The target was a sigma-70 family RNA polymerase sigma factor from unclassified Nocardioides, possibly just one domain of it.

Target sequence: MVSEVDDWLVSIAPTLLAYFVRRVVSAEDAADLLGETLLQLWRRADALLDDPHDARMYAFGVARNVLRGHRRTNQRRSALAGRLRSELSSVDEVAHPADERVMDLRAALDRLKPIDQEILRLVHWDGLSLVETATVIGMREATVRSRYHRVRARLRQQLE

Starting minibinder sequence: SDPWVEAKRVADDFLMEAEIMGGDDEPSKRLIELIKELVKAAFERDREKTEELLREIAKRTDSPKVELIRRILQ

Computed backbone of the complex, before any changes:
């Protein structure tokens, strides 16, 4: 029996993989996060298939939650590892890459509020519209539109 | 440490930069398509495809990110 749910999951999986590949360091992590996301979607897929556009945006929302959980776990592990390294050796230098921040996209992105970084990534990496981005993040469209235009203009000026 | 991970990160930055700075004209769209393929090739660790894409991209832009990726993958 061919499940409509299985066909949908197969169709969305490449999009979700691309989402994770752009946001995590390793292919193994991307595959693990994709698997977790597909499992959560499978559990709710019957309710989702009434509106394919809503299902797609819900899938991005699940992927976002899975990624945020992964990052919180890694932050806890990295903090523990950092304390162990500090006890074994002294690290007293804090470097700020100030001479690159106005000319380097990554440095410019890091200076933005986390929400603005996420808006830019959803629009430019994942190809979402501003309306779709607003839905995924859970913000009003007008707010997302205003923030996007201000931040894009700032980046264009810095990258010139 | 992993040059492919580093190369992919540079390619992702290159993509966003091209999309932020680019227009709706055909040359900008073609460049963006090539950079999207470059991100995929770097993720797949496909050296031959990556080198081919870098050559094609170099024909369309003077971005220093082309040479940076080449050096990372040397």

All structures were computed, and every gain, loss or tie in binding was a prediction rather than a measurement.

## Step 1: Phe43 and Lys65

The binder received alanine in place of Phe43, on helix 2, and tyrosine in place of Lys65, on helix 4. The pair scored far above the starting design and became the reference, the design on which further substitutions were made and judged.

Phe43 had rested against the target's Val21 and Ala27, whereas alanine had no lasting contact. Lys65 had lacked a steady partner, but the tyrosine ring lay against the target's Val102. The binder also shifted, forming new hydrogen bonds from its Arg9 to the backbone of the target's Val24, and from its Gly22 backbone to the target's Arg152. Neither substitution was tested alone, so the credit could not be divided.

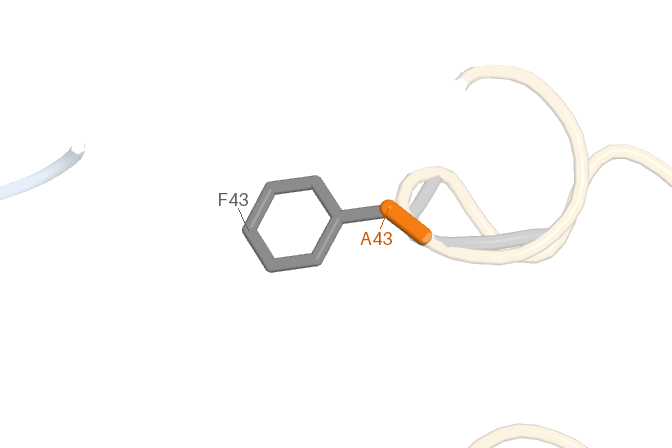
Alanine (orange) in place of Phe43 (gray), with the old binder laid onto the new pose; target residues, blue in these close-ups, are too distant to appear. Dashes in these pictures mark polar contacts in a single prediction; the text counts only contacts that most of the models share.

## Step 2: Gly22

Alanine in place of Gly22, in the loop after the binder's helix 1, scored about level with the reference and was not kept. Both residues hydrogen-bonded to the target's Arg152 and Arg156 through the backbone, which an added methyl group apparently left undisturbed.

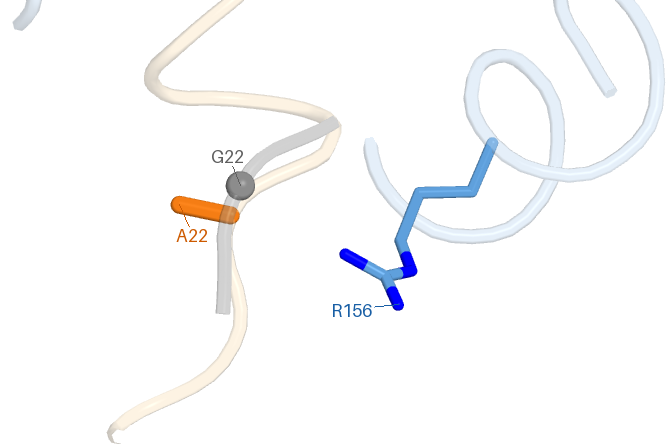
Alanine in place of Gly22, beside the target's Arg156.

## Step 3: Asp12

With tyrosine in place of Asp12, on the binder's helix 1, the modelled interaction got weaker. Aspartate had formed a salt bridge with the target's Arg22. Tyrosine offered a neutral hydrogen bond instead, while keeping the packing on Arg22 and Trp125 and the backbone bond to Trp125. The binder's Glu19 and Gly22 also lost backbone bonds to the target's Arg152 and Arg156, respectively. Both the missing charge and the extra bulk may have mattered, and Asp12 stayed.

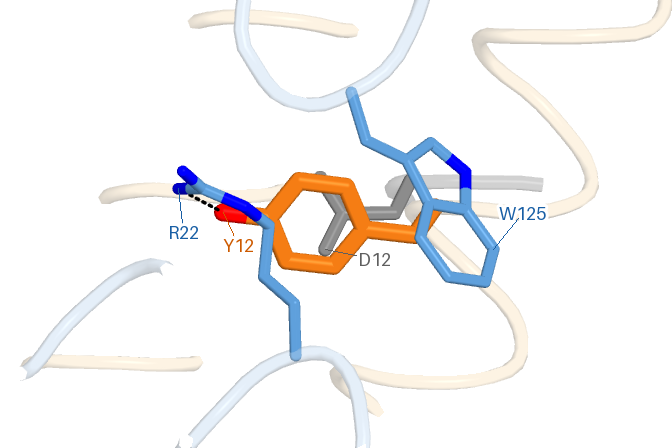
Tyrosine in place of Asp12, with the target's Arg22 and Trp125.

## Step 4: Asp12

Serine in place of Asp12 was inferior by the score and was discarded. It held on to the target's Trp125 but lost both the packing and the salt bridge with Arg22. The binder's Lys8, previously close to that like-charged arginine, now contacted the target's Val21, while the binder's Glu19 and Met21 lost contacts with the target's Arg152 and Glu160, respectively. Aspartate may have been useful here for offsetting the neighbouring positive charges.

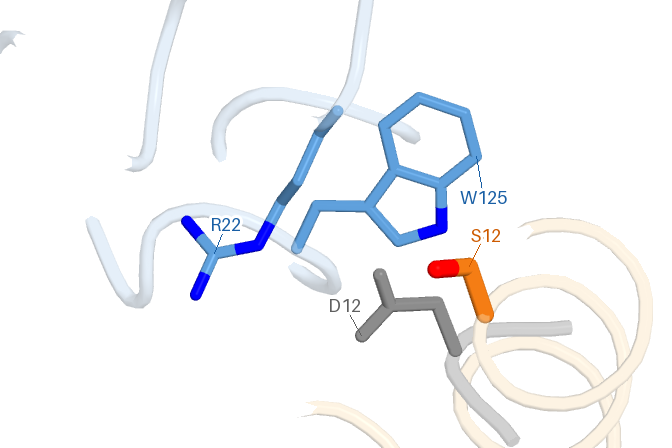
Serine in place of Asp12, with the target's Arg22 and Trp125.

## Step 5: Met16

Glutamine in place of Met16, on helix 1, made the binder far less likely to bind, by the model, and was rejected. Methionine had nestled among the target's Leu105, Leu109, Leu120, Arg121, His124 and Trp125. The variant could not be placed reliably on the target. Glutamine has a similar length, so the likely problem was burying its polar amide in a largely hydrophobic pocket.

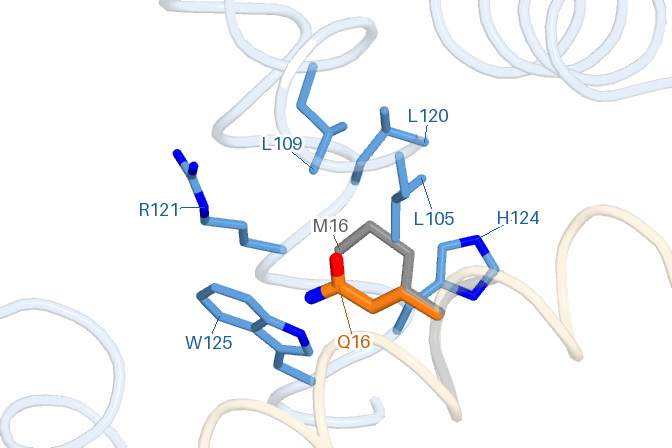
Glutamine in place of Met16, laid onto the earlier pose among the target's Leu105, Leu109, Leu120, Arg121, His124 and Trp125.

## Step 6: Met16

The predicted effect of leucine in place of Met16 was negative. Leucine still touched the target's Leu109 and His124 but no longer reached the rest of the pocket, and a new contact between the binder's Glu17 and the target's Leu105 did not compensate. Hydrophobicity alone seemed insufficient: the longer, unbranched methionine presumably fitted better, and it remained.

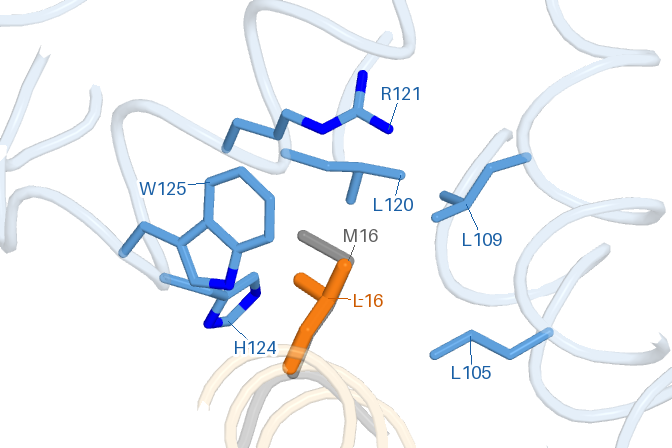
Leucine in place of Met16, amid the target's Leu105, Leu109, Leu120, Arg121, His124 and Trp125.

## Step 7: Lys8

Phenylalanine in place of Lys8, on the binder's helix 1, was superior by the score, and this design became the reference. Lysine had held its positive charge near the target's Arg22. The neutral ring packed against both that arginine and the target's Val21, probably turning a repulsion into a useful contact.

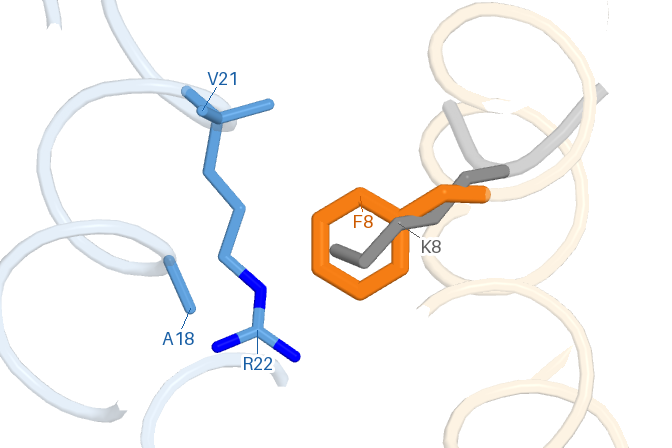
Phenylalanine in place of Lys8, near the target's Ala18, Val21 and Arg22.

## Step 8: Ile20

Tryptophan in place of Ile20, late in the binder's helix 1, scored far below the reference and was dropped. Isoleucine had sat against the target's His124 and Leu155, with its backbone hydrogen-bonded to Arg152 and Arg156. The variant had no dependable binding position, which suggested that the large indole did not fit this space.

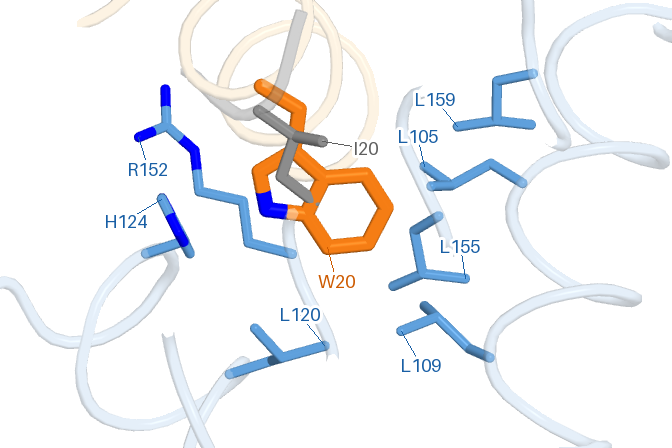
Tryptophan in place of Ile20, with the target's Leu105, Leu109, Leu120, His124, Arg152, Leu155 and Leu159.

## Step 9: Met16

With lysine in place of Met16, the modelled interaction got much weaker, so methionine stayed. The model no longer settled on a convincing complex. Lysine is long and flexible too, but it would have carried a positive charge in among the target's leucines and close to Arg121. As with glutamine, the pocket appeared to resist a polar tip.

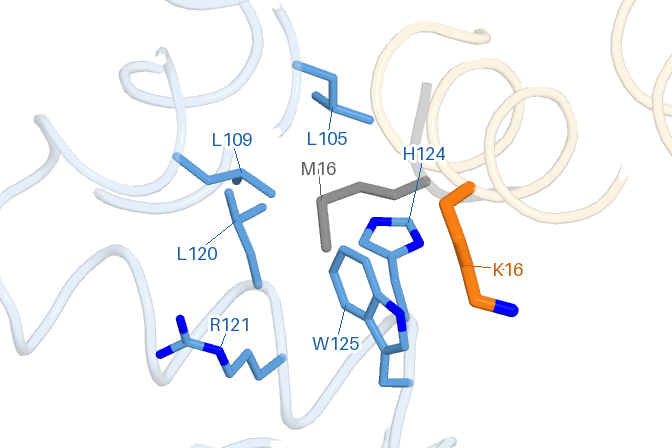
Lysine in place of Met16, laid onto the earlier pose among the target's Leu105, Leu109, Leu120, Arg121, His124 and Trp125.

## Step 10: Asp12 and Leu15

Methionine in place of Asp12 and asparagine in place of Leu15, both on helix 1, left the binder less likely to bind, by the model. Neither was kept.

Methionine packed on the target's Arg22 and Trp125, but the salt bridge and the backbone bond to Trp125 disappeared. Asparagine hydrogen-bonded to the backbone of the target's His124, a residue that leucine had only grazed. Elsewhere, the binder's Arg9 lost its bonds to the backbone of the target's Val21 and Val25, and Met16 lost touch with the target's Leu109. Either substitution could have been responsible.

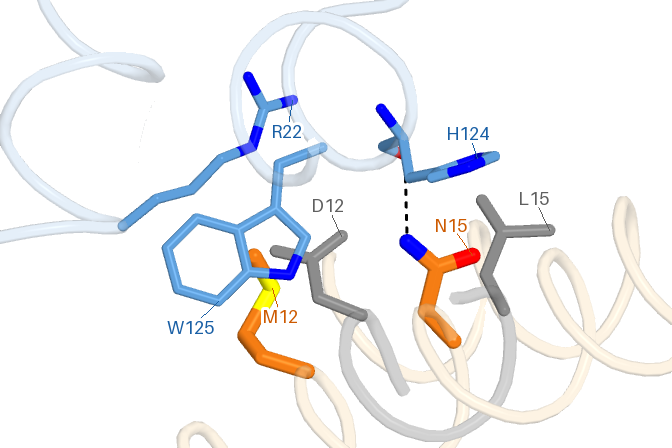
Methionine in place of Asp12 and asparagine in place of Leu15, with the target's Arg22, His124 and Trp125.

## Step 11: Asp12

Serine in place of Asp12, now tried alongside Phe8, had a positive predicted effect and gave a new reference. Serine gave up the salt bridge but kept the packing on the target's Arg22 and Trp125 and the backbone bond to Trp125. The binder's Phe8 additionally reached the target's Ala18.

The same substitution had lowered the score in step 4, when position 8 was the only other difference. Plausibly, the negative charge mattered less once Lys8 was gone, and a small neighbour let the ring settle further.

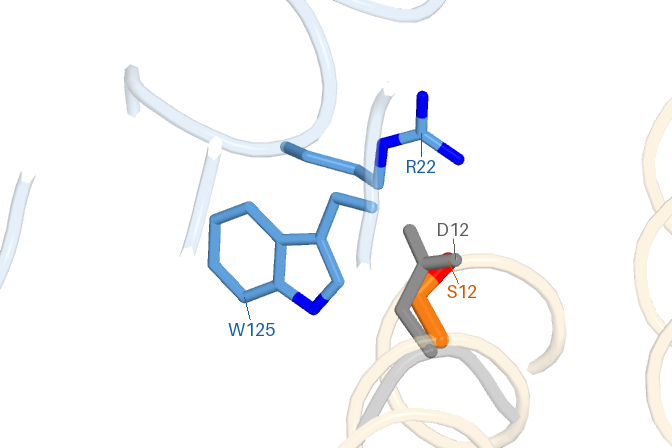
Serine in place of Asp12, next to the target's Arg22 and Trp125.

## Step 12: Val10

Leucine in place of Val10, on helix 1, had essentially no predicted effect and was not adopted. Valine had brushed the target's Val102, and leucine merely brushed Arg106, as suited a position at the rim of the interface. The binder's Asp13 stopped packing on the target's Leu105, and its Glu17 lost a salt bridge with the target's Arg101, without evident cost.

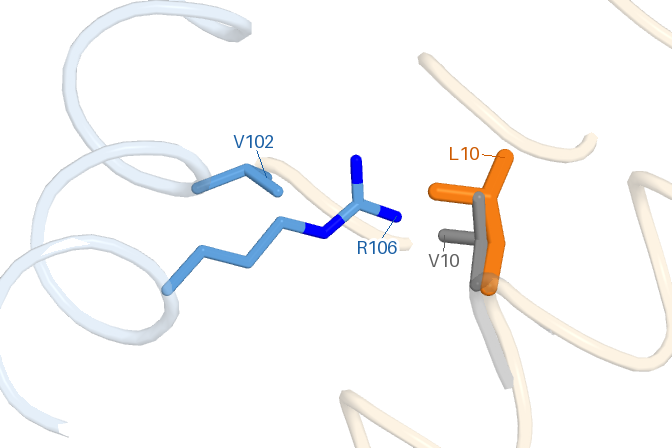
Leucine in place of Val10, near the target's Val102 and Arg106.

## Step 13: Leu68

Arginine in place of Leu68, on helix 4, scored about the same as the reference, which stood. Leucine had leaned on the target's Asp99, yet arginine found no steady partner despite that nearby opposite charge. The binder's Ser12 gained a hydrogen bond to the target's Arg22, and the Glu17 salt bridge was lost. The leucine contact appeared dispensable.

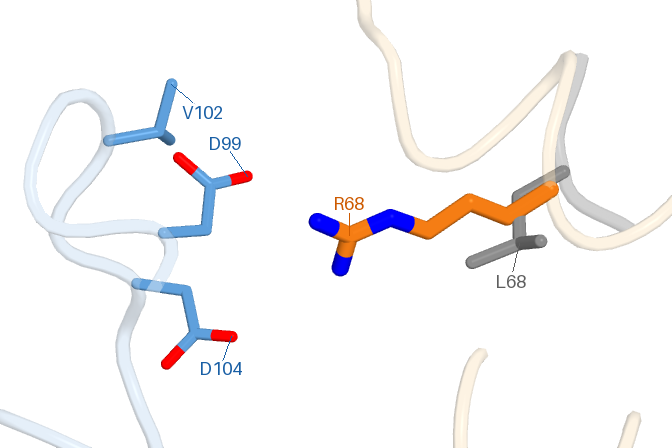
Arginine in place of Leu68, with the target's Asp99, Val102 and Asp104.

## Step 14: Glu17

The modelled interaction was practically unchanged with tryptophan in place of Glu17, on helix 1, and glutamate was retained. Its packing and salt bridge with the target's Arg101 gave way to glancing contacts with Leu105 and Leu159. The binder's Ser12 bonded to the target's Arg22, while Asp13 left the target's Leu105. The ring apparently buried too little surface to help.

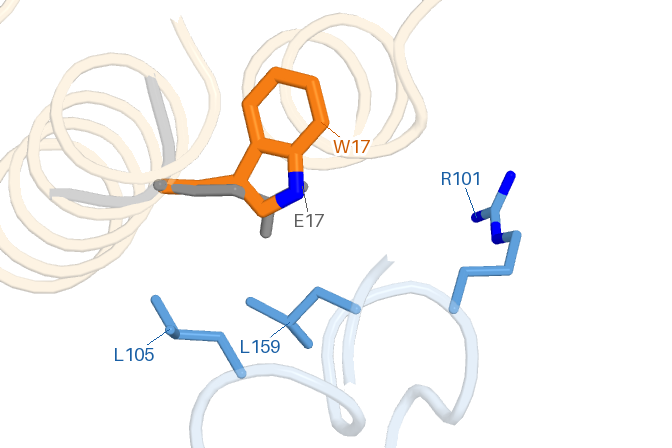
Tryptophan in place of Glu17, with the target's Arg101, Leu105 and Leu159.

## Step 15: Gly22 and Leu68

Alanine in place of Gly22 together with tyrosine in place of Leu68 was neither superior nor inferior by the score, and the reference stood. Alanine preserved the loop's backbone bonds, and tyrosine touched the target's Val102 as well as Asp99. The binder's Ser12, Ile20 and Pro64 gained contacts with the target's Arg22, Arg156 and Val102, respectively, while the Glu17 salt bridge went. The added contacts brought no predicted benefit.

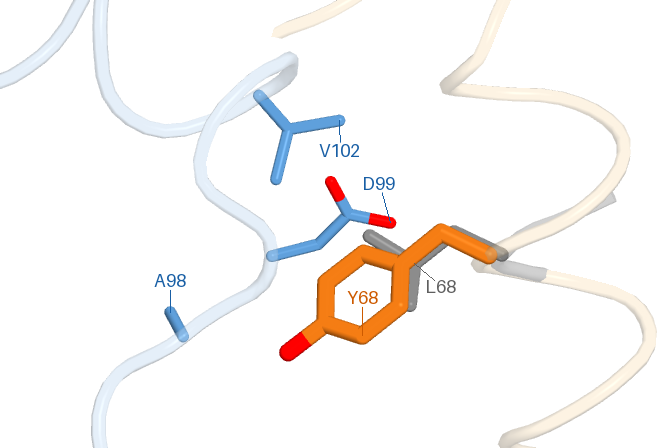
Tyrosine in place of Leu68, with the target's Ala98, Asp99 and Val102.

## Step 16: Glu17

Aspartate in place of Glu17 left the binder about as likely to bind, by the model, and was not carried forward. The shorter acid kept the salt bridge with the target's Arg101 but no longer packed against it. Like tryptophan, it pointed to a tolerant position.

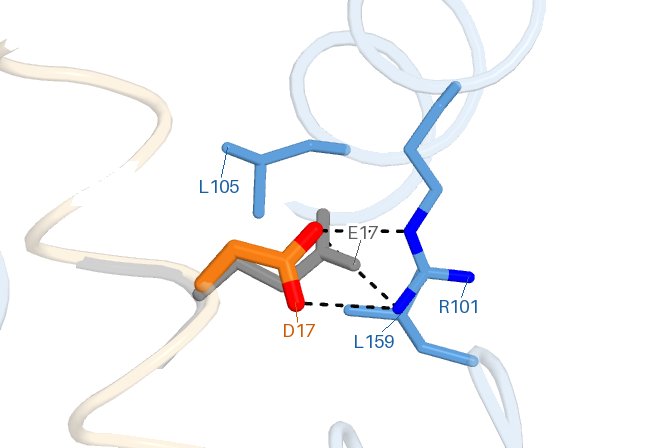
Aspartate in place of Glu17, with the target's Arg101, Leu105 and Leu159.

## Step 17: Arg55

The predicted effect of glutamate in place of Arg55, on the binder's helix 3, was neutral, and arginine stayed. Neither residue made a lasting contact with the target, which probably explained why reversing the charge mattered so little. The Glu17 salt bridge again vanished without penalty.

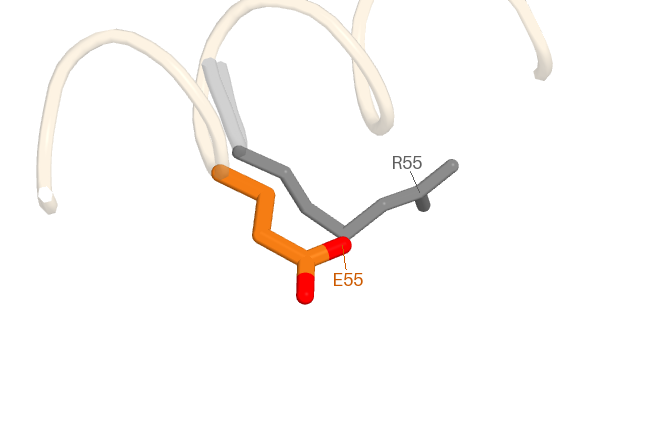
Glutamate in place of Arg55, with no target residue near enough to be drawn.

## Step 18: Ile20

Aspartate in place of Ile20 was far inferior by the score and was rejected. No trustworthy complex emerged. Although the target's Arg152 and Arg156 were close, they had bonded to the isoleucine's backbone, while its side chain faced His124 and Leu155. Burying a carboxylate there was probably costly.

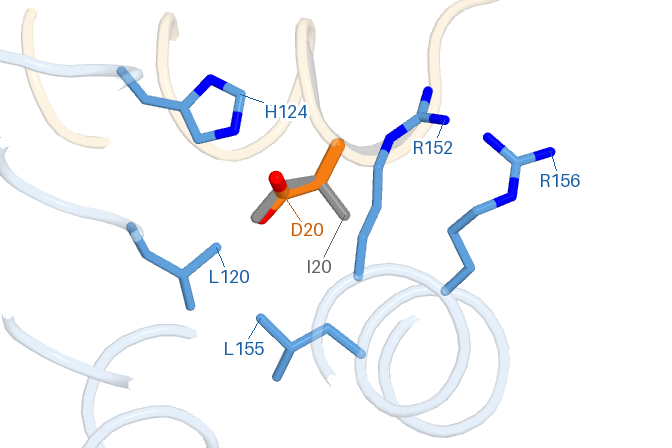
Aspartate in place of Ile20, laid onto the earlier pose with the target's Leu120, His124, Arg152, Leu155 and Arg156.

## What the predictions favored

The best design was the reference from step 11, which scored far above the start. It carried phenylalanine in place of Lys8, serine in place of Asp12, alanine in place of Phe43 and tyrosine in place of Lys65.

Final sequence: SDPWVEAFRVASDFLMEAEIMGGDDEPSKRLIELIKELVKAAAERDREKTEELLREIAKRTDSPYVELIRRILQ

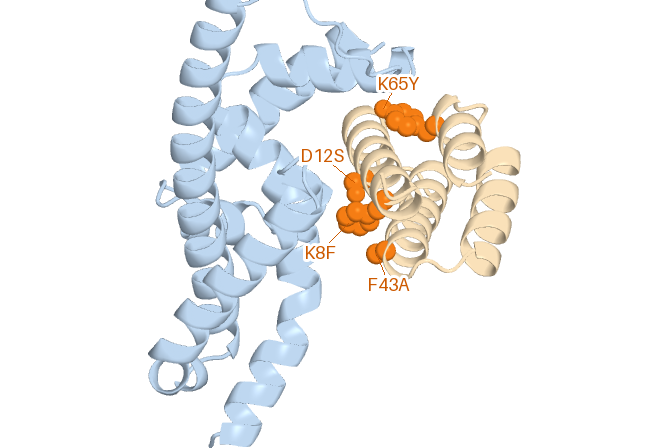
The whole final complex, with the target pale blue, the binder pale orange and the side chains that differ from the start as orange spheres.

The binder's helix 1 carried most of the modelled interface. The predictions favored methionine at position 16, reaching into the pocket lined by the target's Leu109, Leu120, Arg121, His124 and Trp125, and a medium-sized hydrophobic residue, isoleucine, at position 20, against His124 and Leu155. Backbone groups from binder positions 19 to 22 engaged the target's Arg152 and Arg156. The binder's Arg9 bonded to the target's backbone around Val24, and its Asp13 paired with the target's Arg106, though neither was varied.

Near the target's Val21 and Arg22, the model preferred an aromatic ring at binder position 8 and, once that was present, a small serine at 12. Ala43 and Tyr65 were favored as a pair. Binder positions 10, 17, 22, 55 and 68 tolerated the substitutions tried but offered no gain. The predictions argued against a positive charge at 8, removing the acid at 12 while Lys8 remained, a polar, charged or shorter branched side chain at 16, and a very bulky or acidic one at 20.